Client: What surface of the target does the binder cover?

Consultant: A patch of loops, with adjoining helix and strand, on a thioredoxin domain-containing protein from Gammaproteobacteria. Every structure and binding effect here is computed rather than observed.

Client: The target's sequence is: MRKPNAPMNSKVKPLNPAITDSTNLKRLFALILMTLMSSVAGCGEPPVAFVHTANVRQIIDNEKWIVINYWALWCAPCRTEIPELNELAAEHGDRLVVYGVNFDQPGPDKMAAAVEQMGIAFPVFQNDPYRMLGYEQPQVLPTTIVMAPGNGVHKVLIGPQTVESLLDEIQEK

The starting minibinder is: DNYERREKMKKKYAKQYLEMKEKGLDNEEELEKFAEYIKKNSFFLIYQSIDEFKESMDILAKLL

Computed backbone of the complex, before any changes:
């Protein structure tokens, strides 16, 4: 297969494999790369952080309250409460941290897609941290675990939560 | 962890739900009976309305 010795035309322009100048090939690669990056750059929200269970000791050492929300893609009441949890995380990050756990424990690609589809804007665990954090694994959805700073004391909240109901569990009173 | 048991229960109830839909038995009265049946068998969902239950079952059935 002969590469151009006398490049008169680029086959890229007319969609023919062209006898082309070698500099035009570099520009073609740059254009293809720019096009691919434009398609990827269309995502509006930053990626959600995924937390491994190996990081759980950093969470326990945090002097903040820890809110762990269990959810699944099929859980309609979870969808209803997630905006409240997003607001809680955004407005009260000085004293609490919100984490998500997918009840169905999907693989990484399905997890990322489910997080985006649910509109979750807080970090999620890759694997269920219940054993490392010392609470009983939730068996119903939605369930929210509220952990006090540094001492392993927790509460289990069954059913959908709001900013108000969660702040009531954080020791503000 | 109870992952295998939960997967079996989800598949069972999704199949039963789809059979109800195929028979045209997915009206509010029949959905409330089905939701009560599932609740007695420790199904994995706490919902605030029958519409939320139906939405959850519709999504679950699509995933399985």
């Amino acid at each position: 297969m002969r590469k151009p010795n006398a490049p008169m035309n680029s086959k890229v322009k007319p969609l023919n494999p062209a006898i082309t100048d070698s500099t035009n090939l570099k520009r073609l690669f740059a254009l293809i790369l720019m096009t691919l990056m434009s398609s990827v750059a269309g995502c509006g929200e930053p990626p959600v952080a995924f937390v491994h269970t190996a990081n759980v000791r950093q969470i326990i050492d945090n002097e903040k309250w820890i809110v762990i929300n269990y959810w699944a893609l099929w859980c309609a009441p979870c969808r209803t409460e997630i905006p409240e949890l997003n607001e809680l995380a955004a407005e009260h990050g000085d004293r609490l941290v919100v984490y998500g756990v997918n009840f169905d424990q999907p693989g990484p690609d399905k997890m990322a897609a489910a997080v985006e589809q649910m509109g979750i804007a807080f970090p999620v665990f890759q694997n269920d941290p219940y054993r490392m954090l010392g609470y009983e694994q939730p068996q119903v959805l939605p369930t929210t675990i509220v952990m006090a700073p540094g001492n392993g004391v927790h509460k289990v909240l069954i059913g959908p939560q709001t900013v108000e109901s969660l702040l009531d569990e954080i020791q503000e009173k | 962890d109870n992952y295998e048991r939960r997967e079996k229960m989800k598949k069972k109830y999704a199949k039963q739900y789809l059979e109800m839909k195929e028979k045209g038995l997915d009206n509010e009265e029949e959905l409330e009976k089905f939701a009560e049946y599932i609740k007695k068998n420790s199904f994995f969902l706490i919902y605030q309305s029958i519409d939320e239950f139906k939405e959850s079952m519709d999504i679950l059935a699509k995933l399985l």

Mutations are always in the binder, and residues numbered above 64 are the target's. Binder Leu63 rests against target Leu73 and Trp74. Would Leu63→Trp be considered affinity-maturing?

Consultant: No, it erodes predicted affinity. Tryptophan reaches the same residues, so its bulk seems to add nothing useful.

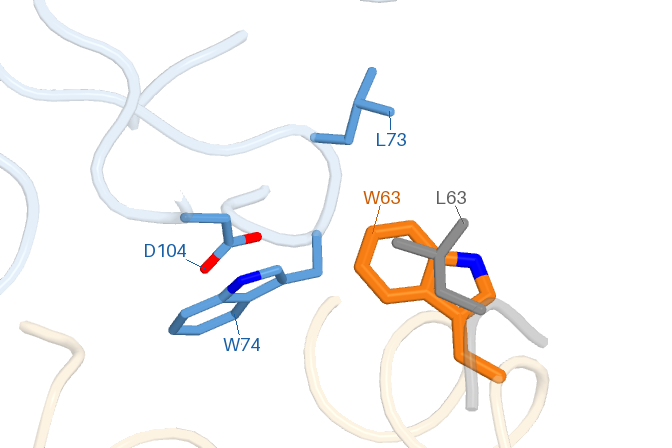
Leu63→Trp near Leu73 and Trp74, with the old side chain gray, the new one orange and target residues blue. Only one of the repeated predictions is pictured each time, with dashes for its possible hydrogen bonds; the text goes by what most predictions agree on, which may be fewer bonds.

Client: Ile46 contacts Val140, Ile158 and Gly159 and hydrogen-bonds backbone to backbone with Leu141; Ile59 touches Trp74. Tighter or looser after Ile46→Pro with Ile59→Met?

Consultant: Looser, as modelled. Met59 keeps Trp74, but Pro46 only leans on Leu141, and both it and binder Phe44 lose their backbone bonds there. Proline's lack of an amide hydrogen is a plausible cause.

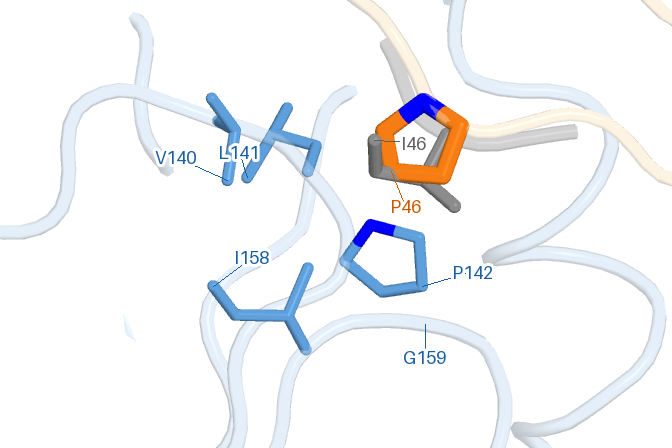
Ile46→Pro beside Val140, Leu141 and Ile158.

Client: Glu55 lies against Ala76, and Leu63 against Leu73 and Trp74. Is Glu55→Met with Leu63→Trp likely to strengthen binding?

Consultant: No, it is predicted to weaken it greatly. Met55 keeps Ala76, while Trp63 touches only Leu73. The drop exceeds that of Trp63 alone, suggesting methionine adds harm.

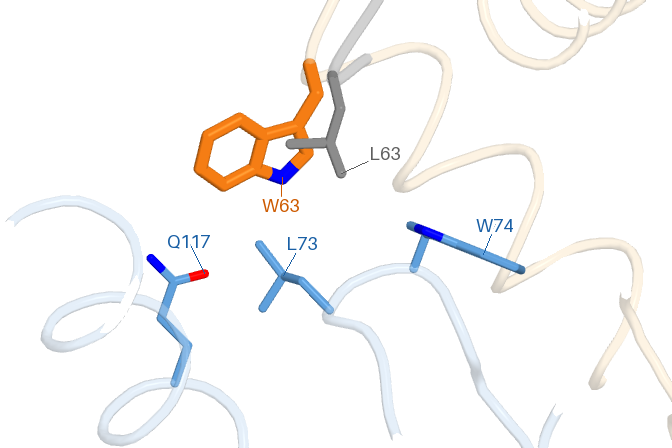
Leu63→Trp with Leu73 and Trp74.

Client: Tyr3 touches Asp104, and Ile46 meets Val140, Leu141, Ile158 and Gly159. Would Tyr3→Leu with Ile46→Tyr mature affinity?

Consultant: Yes, predicted affinity rises, and this becomes the running best. Leu3 touches Gln105. Tyr46 keeps the Leu141 bond and trades Val140 for Pro160, while binder Asn2 gains a hydrogen bond to Gln137. Either mutation could be responsible.

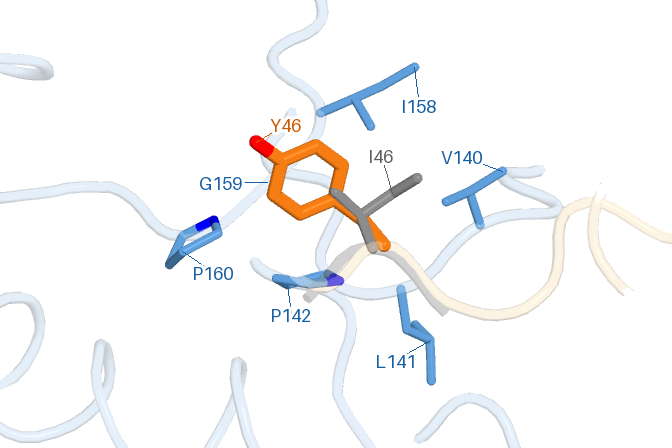
Ile46→Tyr by Ile158, Gly159 and Pro160.

Client: Leu45 nestles against Trp74, Cys75 and Pro77, and Glu55 against Ala76. Tighter or looser with Leu45→Glu and Glu55→Tyr?

Consultant: Much looser, by prediction. Tyr55 keeps Ala76, but Glu45 loses Cys75. Placing a charge on this nonpolar patch is probably costly, though tyrosine may contribute.

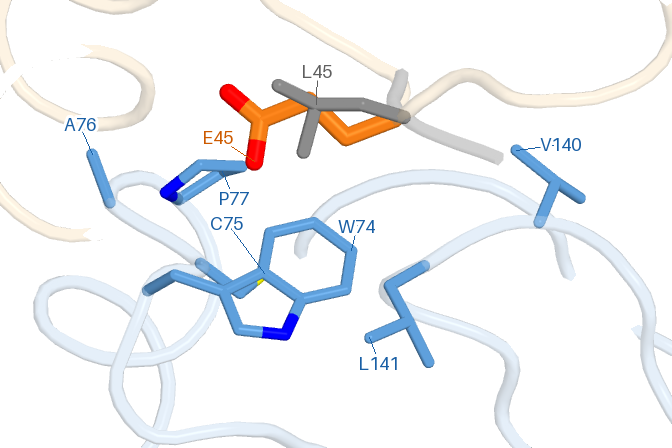
Leu45→Glu facing Trp74, Cys75 and Pro77.

Client: Arg6 lies on Phe103 and hydrogen-bonds to its backbone and to Gln137; Leu63 here touches Trp74. Should Arg6→Leu with Leu63→Trp strengthen binding?

Consultant: No, the prediction is weaker. Leu6 retains Phe103 without the hydrogen bonds, and Trp63 shifts to Leu73. Since Trp63 hurts alone, arginine's share is unclear.

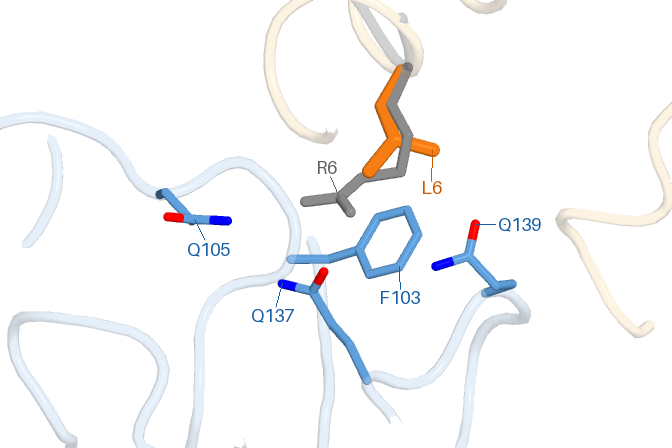
Arg6→Leu near Phe103 and Gln137.

Client: Asn2 hydrogen-bonds to Gln137, while Lys10 touches Trp74 and forms a salt bridge with Asp104. Are Asn2→Leu and Lys10→Leu together affinity-maturing?

Consultant: Yes, computed affinity improves, and both join the running best. Leu2 only grazes Gln137 and Gln139, and Leu10 keeps Trp74. Binder Arg6 gains a bond to Pro138's backbone, and binder Glu7 no longer sits near the like-charged Asp104. Nonpolar cover for Trp74 and less repulsion may outweigh the lost bridge.

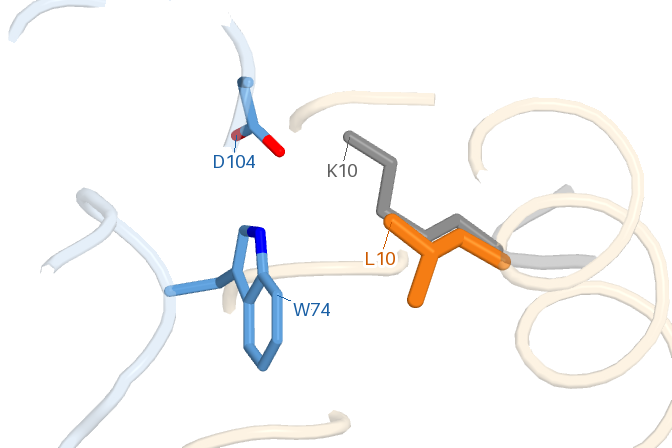
Lys10→Leu beside Trp74 and Asp104.

Client: Leu3 touches Gln105, and Glu52 touches Ala76 and Pro77. Tighter or looser after Leu3→Phe with Glu52→Asp?

Consultant: Looser, in the prediction. Phe3 adds Asp104, Pro106 and Lys110, and new salt bridges appear nearby. But the shorter Asp52 scarcely reaches Ala76, binder Phe43 and Phe44 leave Val140 and Trp74, and Arg6 loses Pro138. The gains may come at the expense of central packing.

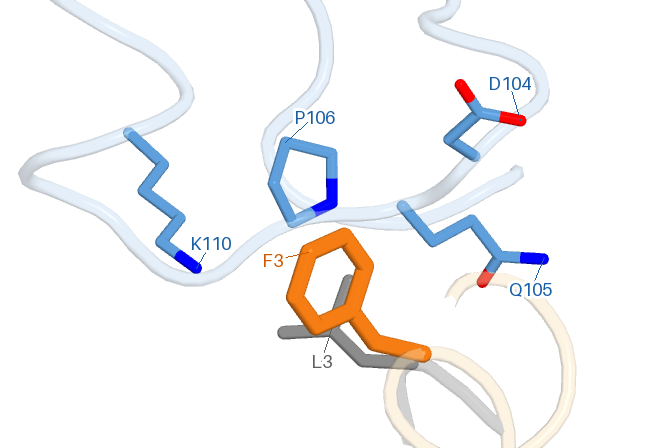
Leu3→Phe near Asp104, Gln105, Pro106 and Lys110, with the old binder laid onto the new pose.

Client: Tyr46 bonds to Leu141's backbone and covers Ile158, Gly159 and Pro160. Is Tyr46→Thr likely to strengthen binding?

Consultant: No, it is predicted to be about neutral, so tyrosine stays. Thr46 gives up that packing but keeps the backbone bond and adds a side-chain bond to Leu141's backbone, which may compensate.

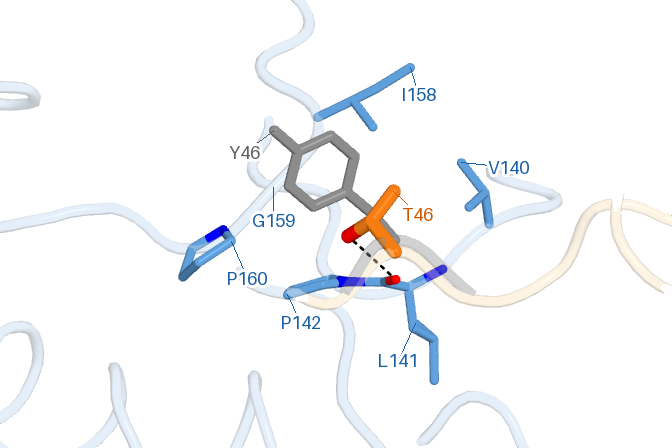
Tyr46→Thr near Leu141, Ile158 and Pro160.

Client: Leu3 meets Gln105 and Glu55 meets Ala76. Would Leu3→Ile with Glu55→Ile mature affinity?

Consultant: No, modelled affinity falls. Both keep their partners, while Phe43 and Phe44 rearrange and Arg6 loses Pro138. The contacts offer no clear explanation.

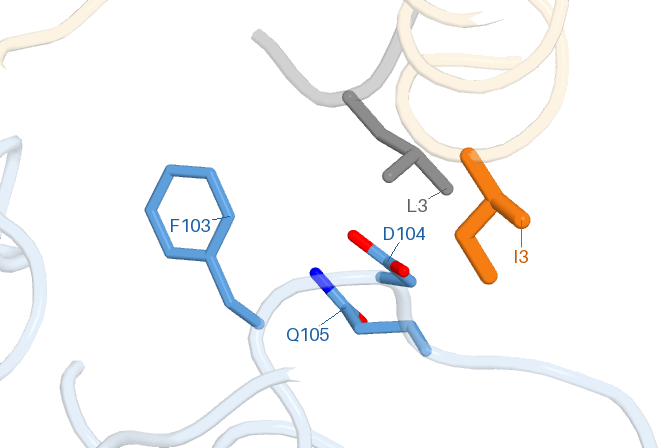
Leu3→Ile beside Asp104 and Gln105.

Client: Arg6 rests on Phe103 and bonds to the backbones of Phe103 and Pro138; Leu60 lies against Trp74. Tighter or looser with Arg6→Leu and Leu60→Ile?

Consultant: Far looser, as computed, with no reliable placement of the binder. Lost hydrogen bonds and altered packing at Trp74 could both matter.

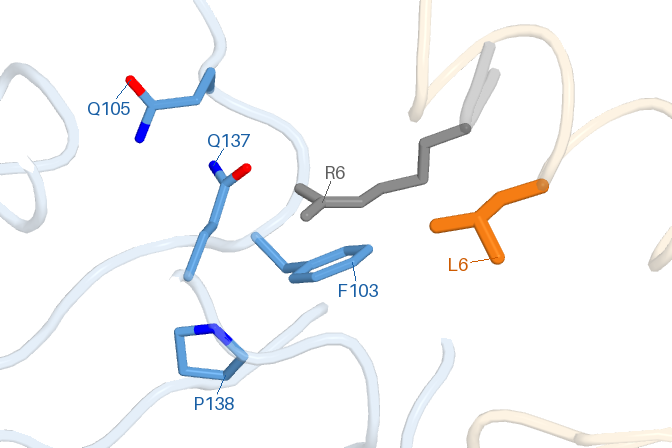
Arg6→Leu with Phe103 and Pro138.

Client: Leu45 touches Trp74 and Pro77, and Tyr46 spans Leu141 and Ile158 through Pro160. Is Leu45→Asn with Tyr46→His likely to strengthen binding?

Consultant: No, a large loss is predicted. Asn45 keeps both partners, and His46 loses only Pro160. Because position 46 tolerates threonine, polar asparagine on the nonpolar patch is the likelier cause.

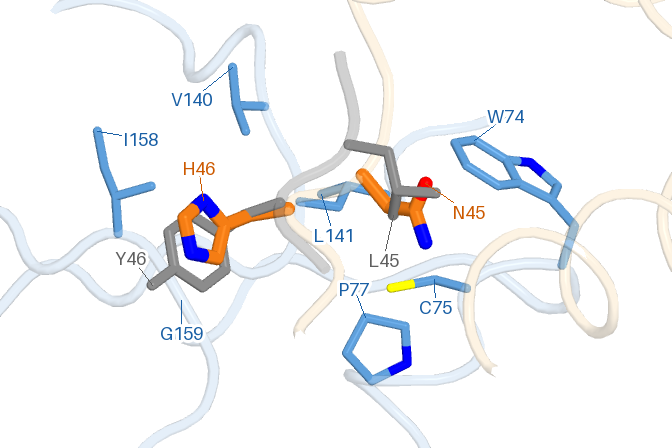
Leu45→Asn and Tyr46→His near Trp74, Pro77, Leu141 and Ile158.

Client: Ser56 touches Trp74 and hydrogen-bonds to the backbones of Trp74 and Ala76; Leu63 meets Leu73 and Trp74. Would Ser56→Trp with Leu63→Gln be affinity-maturing?

Consultant: No, predicted affinity drops sharply, and the binding pose becomes uncertain. Tryptophan probably cannot fit serine's niche, and glutamine makes a nonpolar contact polar.

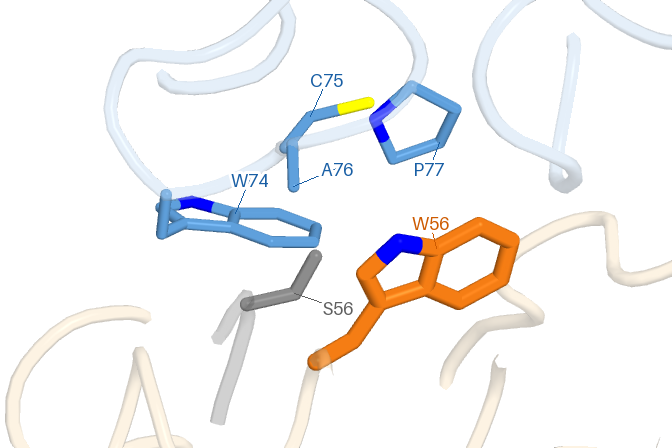
Ser56→Trp by Trp74 and Ala76.

Client: Leu3 touches Gln105, and Arg6 holds Phe103 and Pro138. Tighter or looser after Leu3→Ala with Arg6→Tyr?

Consultant: Much looser, as modelled. Ala3 makes no lasting contact, and Tyr6 lies on Phe103 without arginine's hydrogen bonds. Both changes may loosen the binder's first helix from the target.

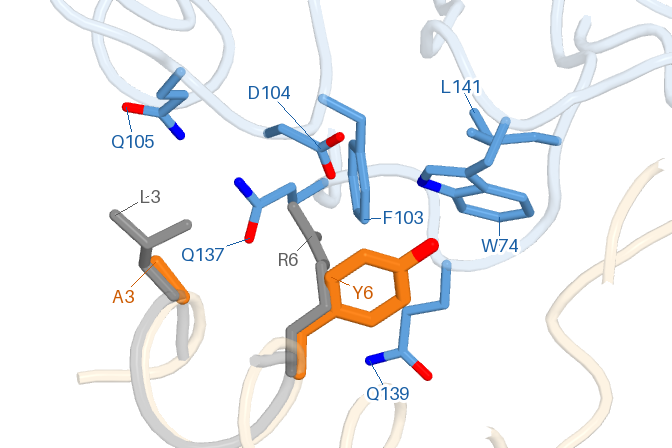
Leu3→Ala and Arg6→Tyr near Phe103 and Gln105.

Client: Leu45 sits on Trp74 and Pro77, while Gln48 just brushes Pro160. Should Leu45→Lys with Gln48→Leu strengthen binding?

Consultant: No, binding is predicted to be far weaker, and no dependable pose emerges. This fits a dislike of polar side chains at 45, though Leu48's effect cannot be separated.

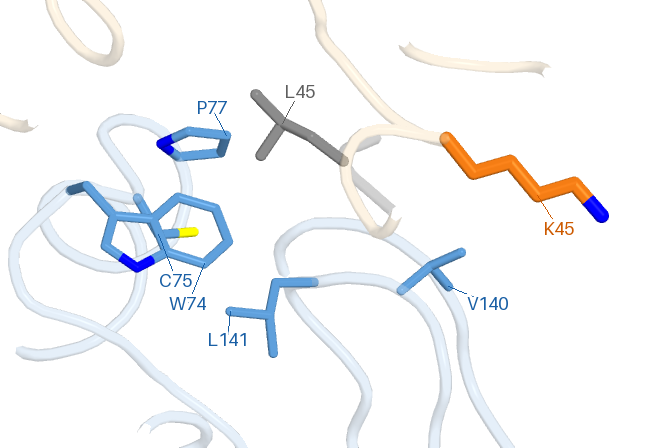
Leu45→Lys facing Trp74, Cys75 and Pro77.

Client: Leu64, at the binder's end, has no persistent target contact. Would Leu64→Val mature affinity?

Consultant: No, computed affinity stays essentially flat, and leucine remains. Valine has no persistent contact either, which probably explains it.

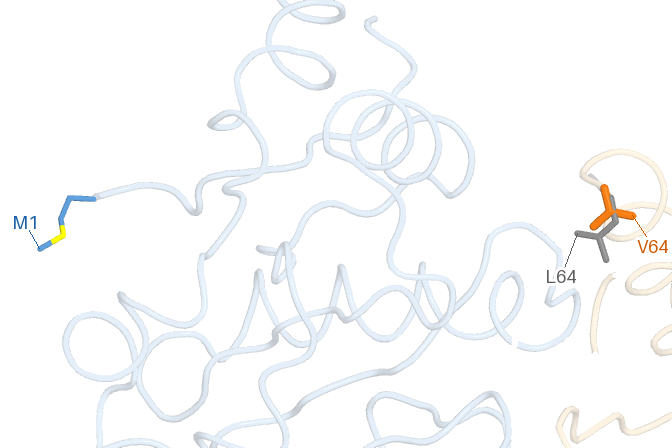
Leu64→Val with the target's Met1.

Client: Phe44 touches Trp74 and shares a backbone hydrogen bond with Leu141. Tighter or looser after Phe44→Pro?

Consultant: Tighter, by prediction, making this the running best. Pro44 keeps both interactions and adds Phe103. Binder Phe43 moves from Val140 to Trp74 and Ile59 reaches Arg79, although Arg6 loses Pro138 and Glu52 loses Ala76. Proline may stiffen the loop in a suitable shape, with its carbonyl still able to accept the Leu141 bond.

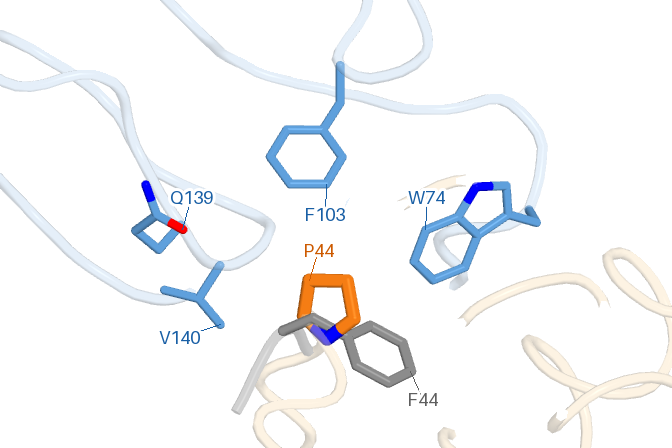
Phe44→Pro beside Trp74 and Phe103.

Client: Which design is best overall?

Consultant: The one carrying Asn2→Leu, Tyr3→Leu, Lys10→Leu, Phe44→Pro and Ile46→Tyr. It is predicted to bind far better than the start, with a confidently modelled interface: DLLERREKMLKKYAKQYLEMKEKGLDNEEELEKFAEYIKKNSFPLYYQSIDEFKESMDILAKLL

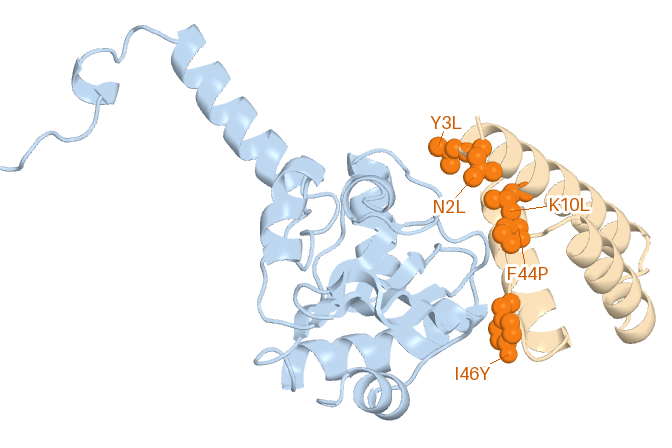
The final complex, with the target pale blue, the binder pale orange and the side chains changed from the start as orange spheres.

Client: So what does this target want from a binder?

Consultant: The predictions favor nonpolar cover around target Trp74, supplied by binder Leu10, Phe43, Pro44, Leu45, Ile59, Leu60 and Leu63. They also favor backbone bonds from 44 and 46 to target Leu141, with proline at 44 and tyrosine or threonine at 46. A small Ser56 and a long Arg6 suit the target's backbone at Trp74, Ala76 and Phe103.

They disfavor tryptophan at 63. Evidence from paired mutations, which is less certain, also argues against polar or charged residues at 45, proline at 46, bulk at 56, and replacing Leu3, Arg6 or Glu55.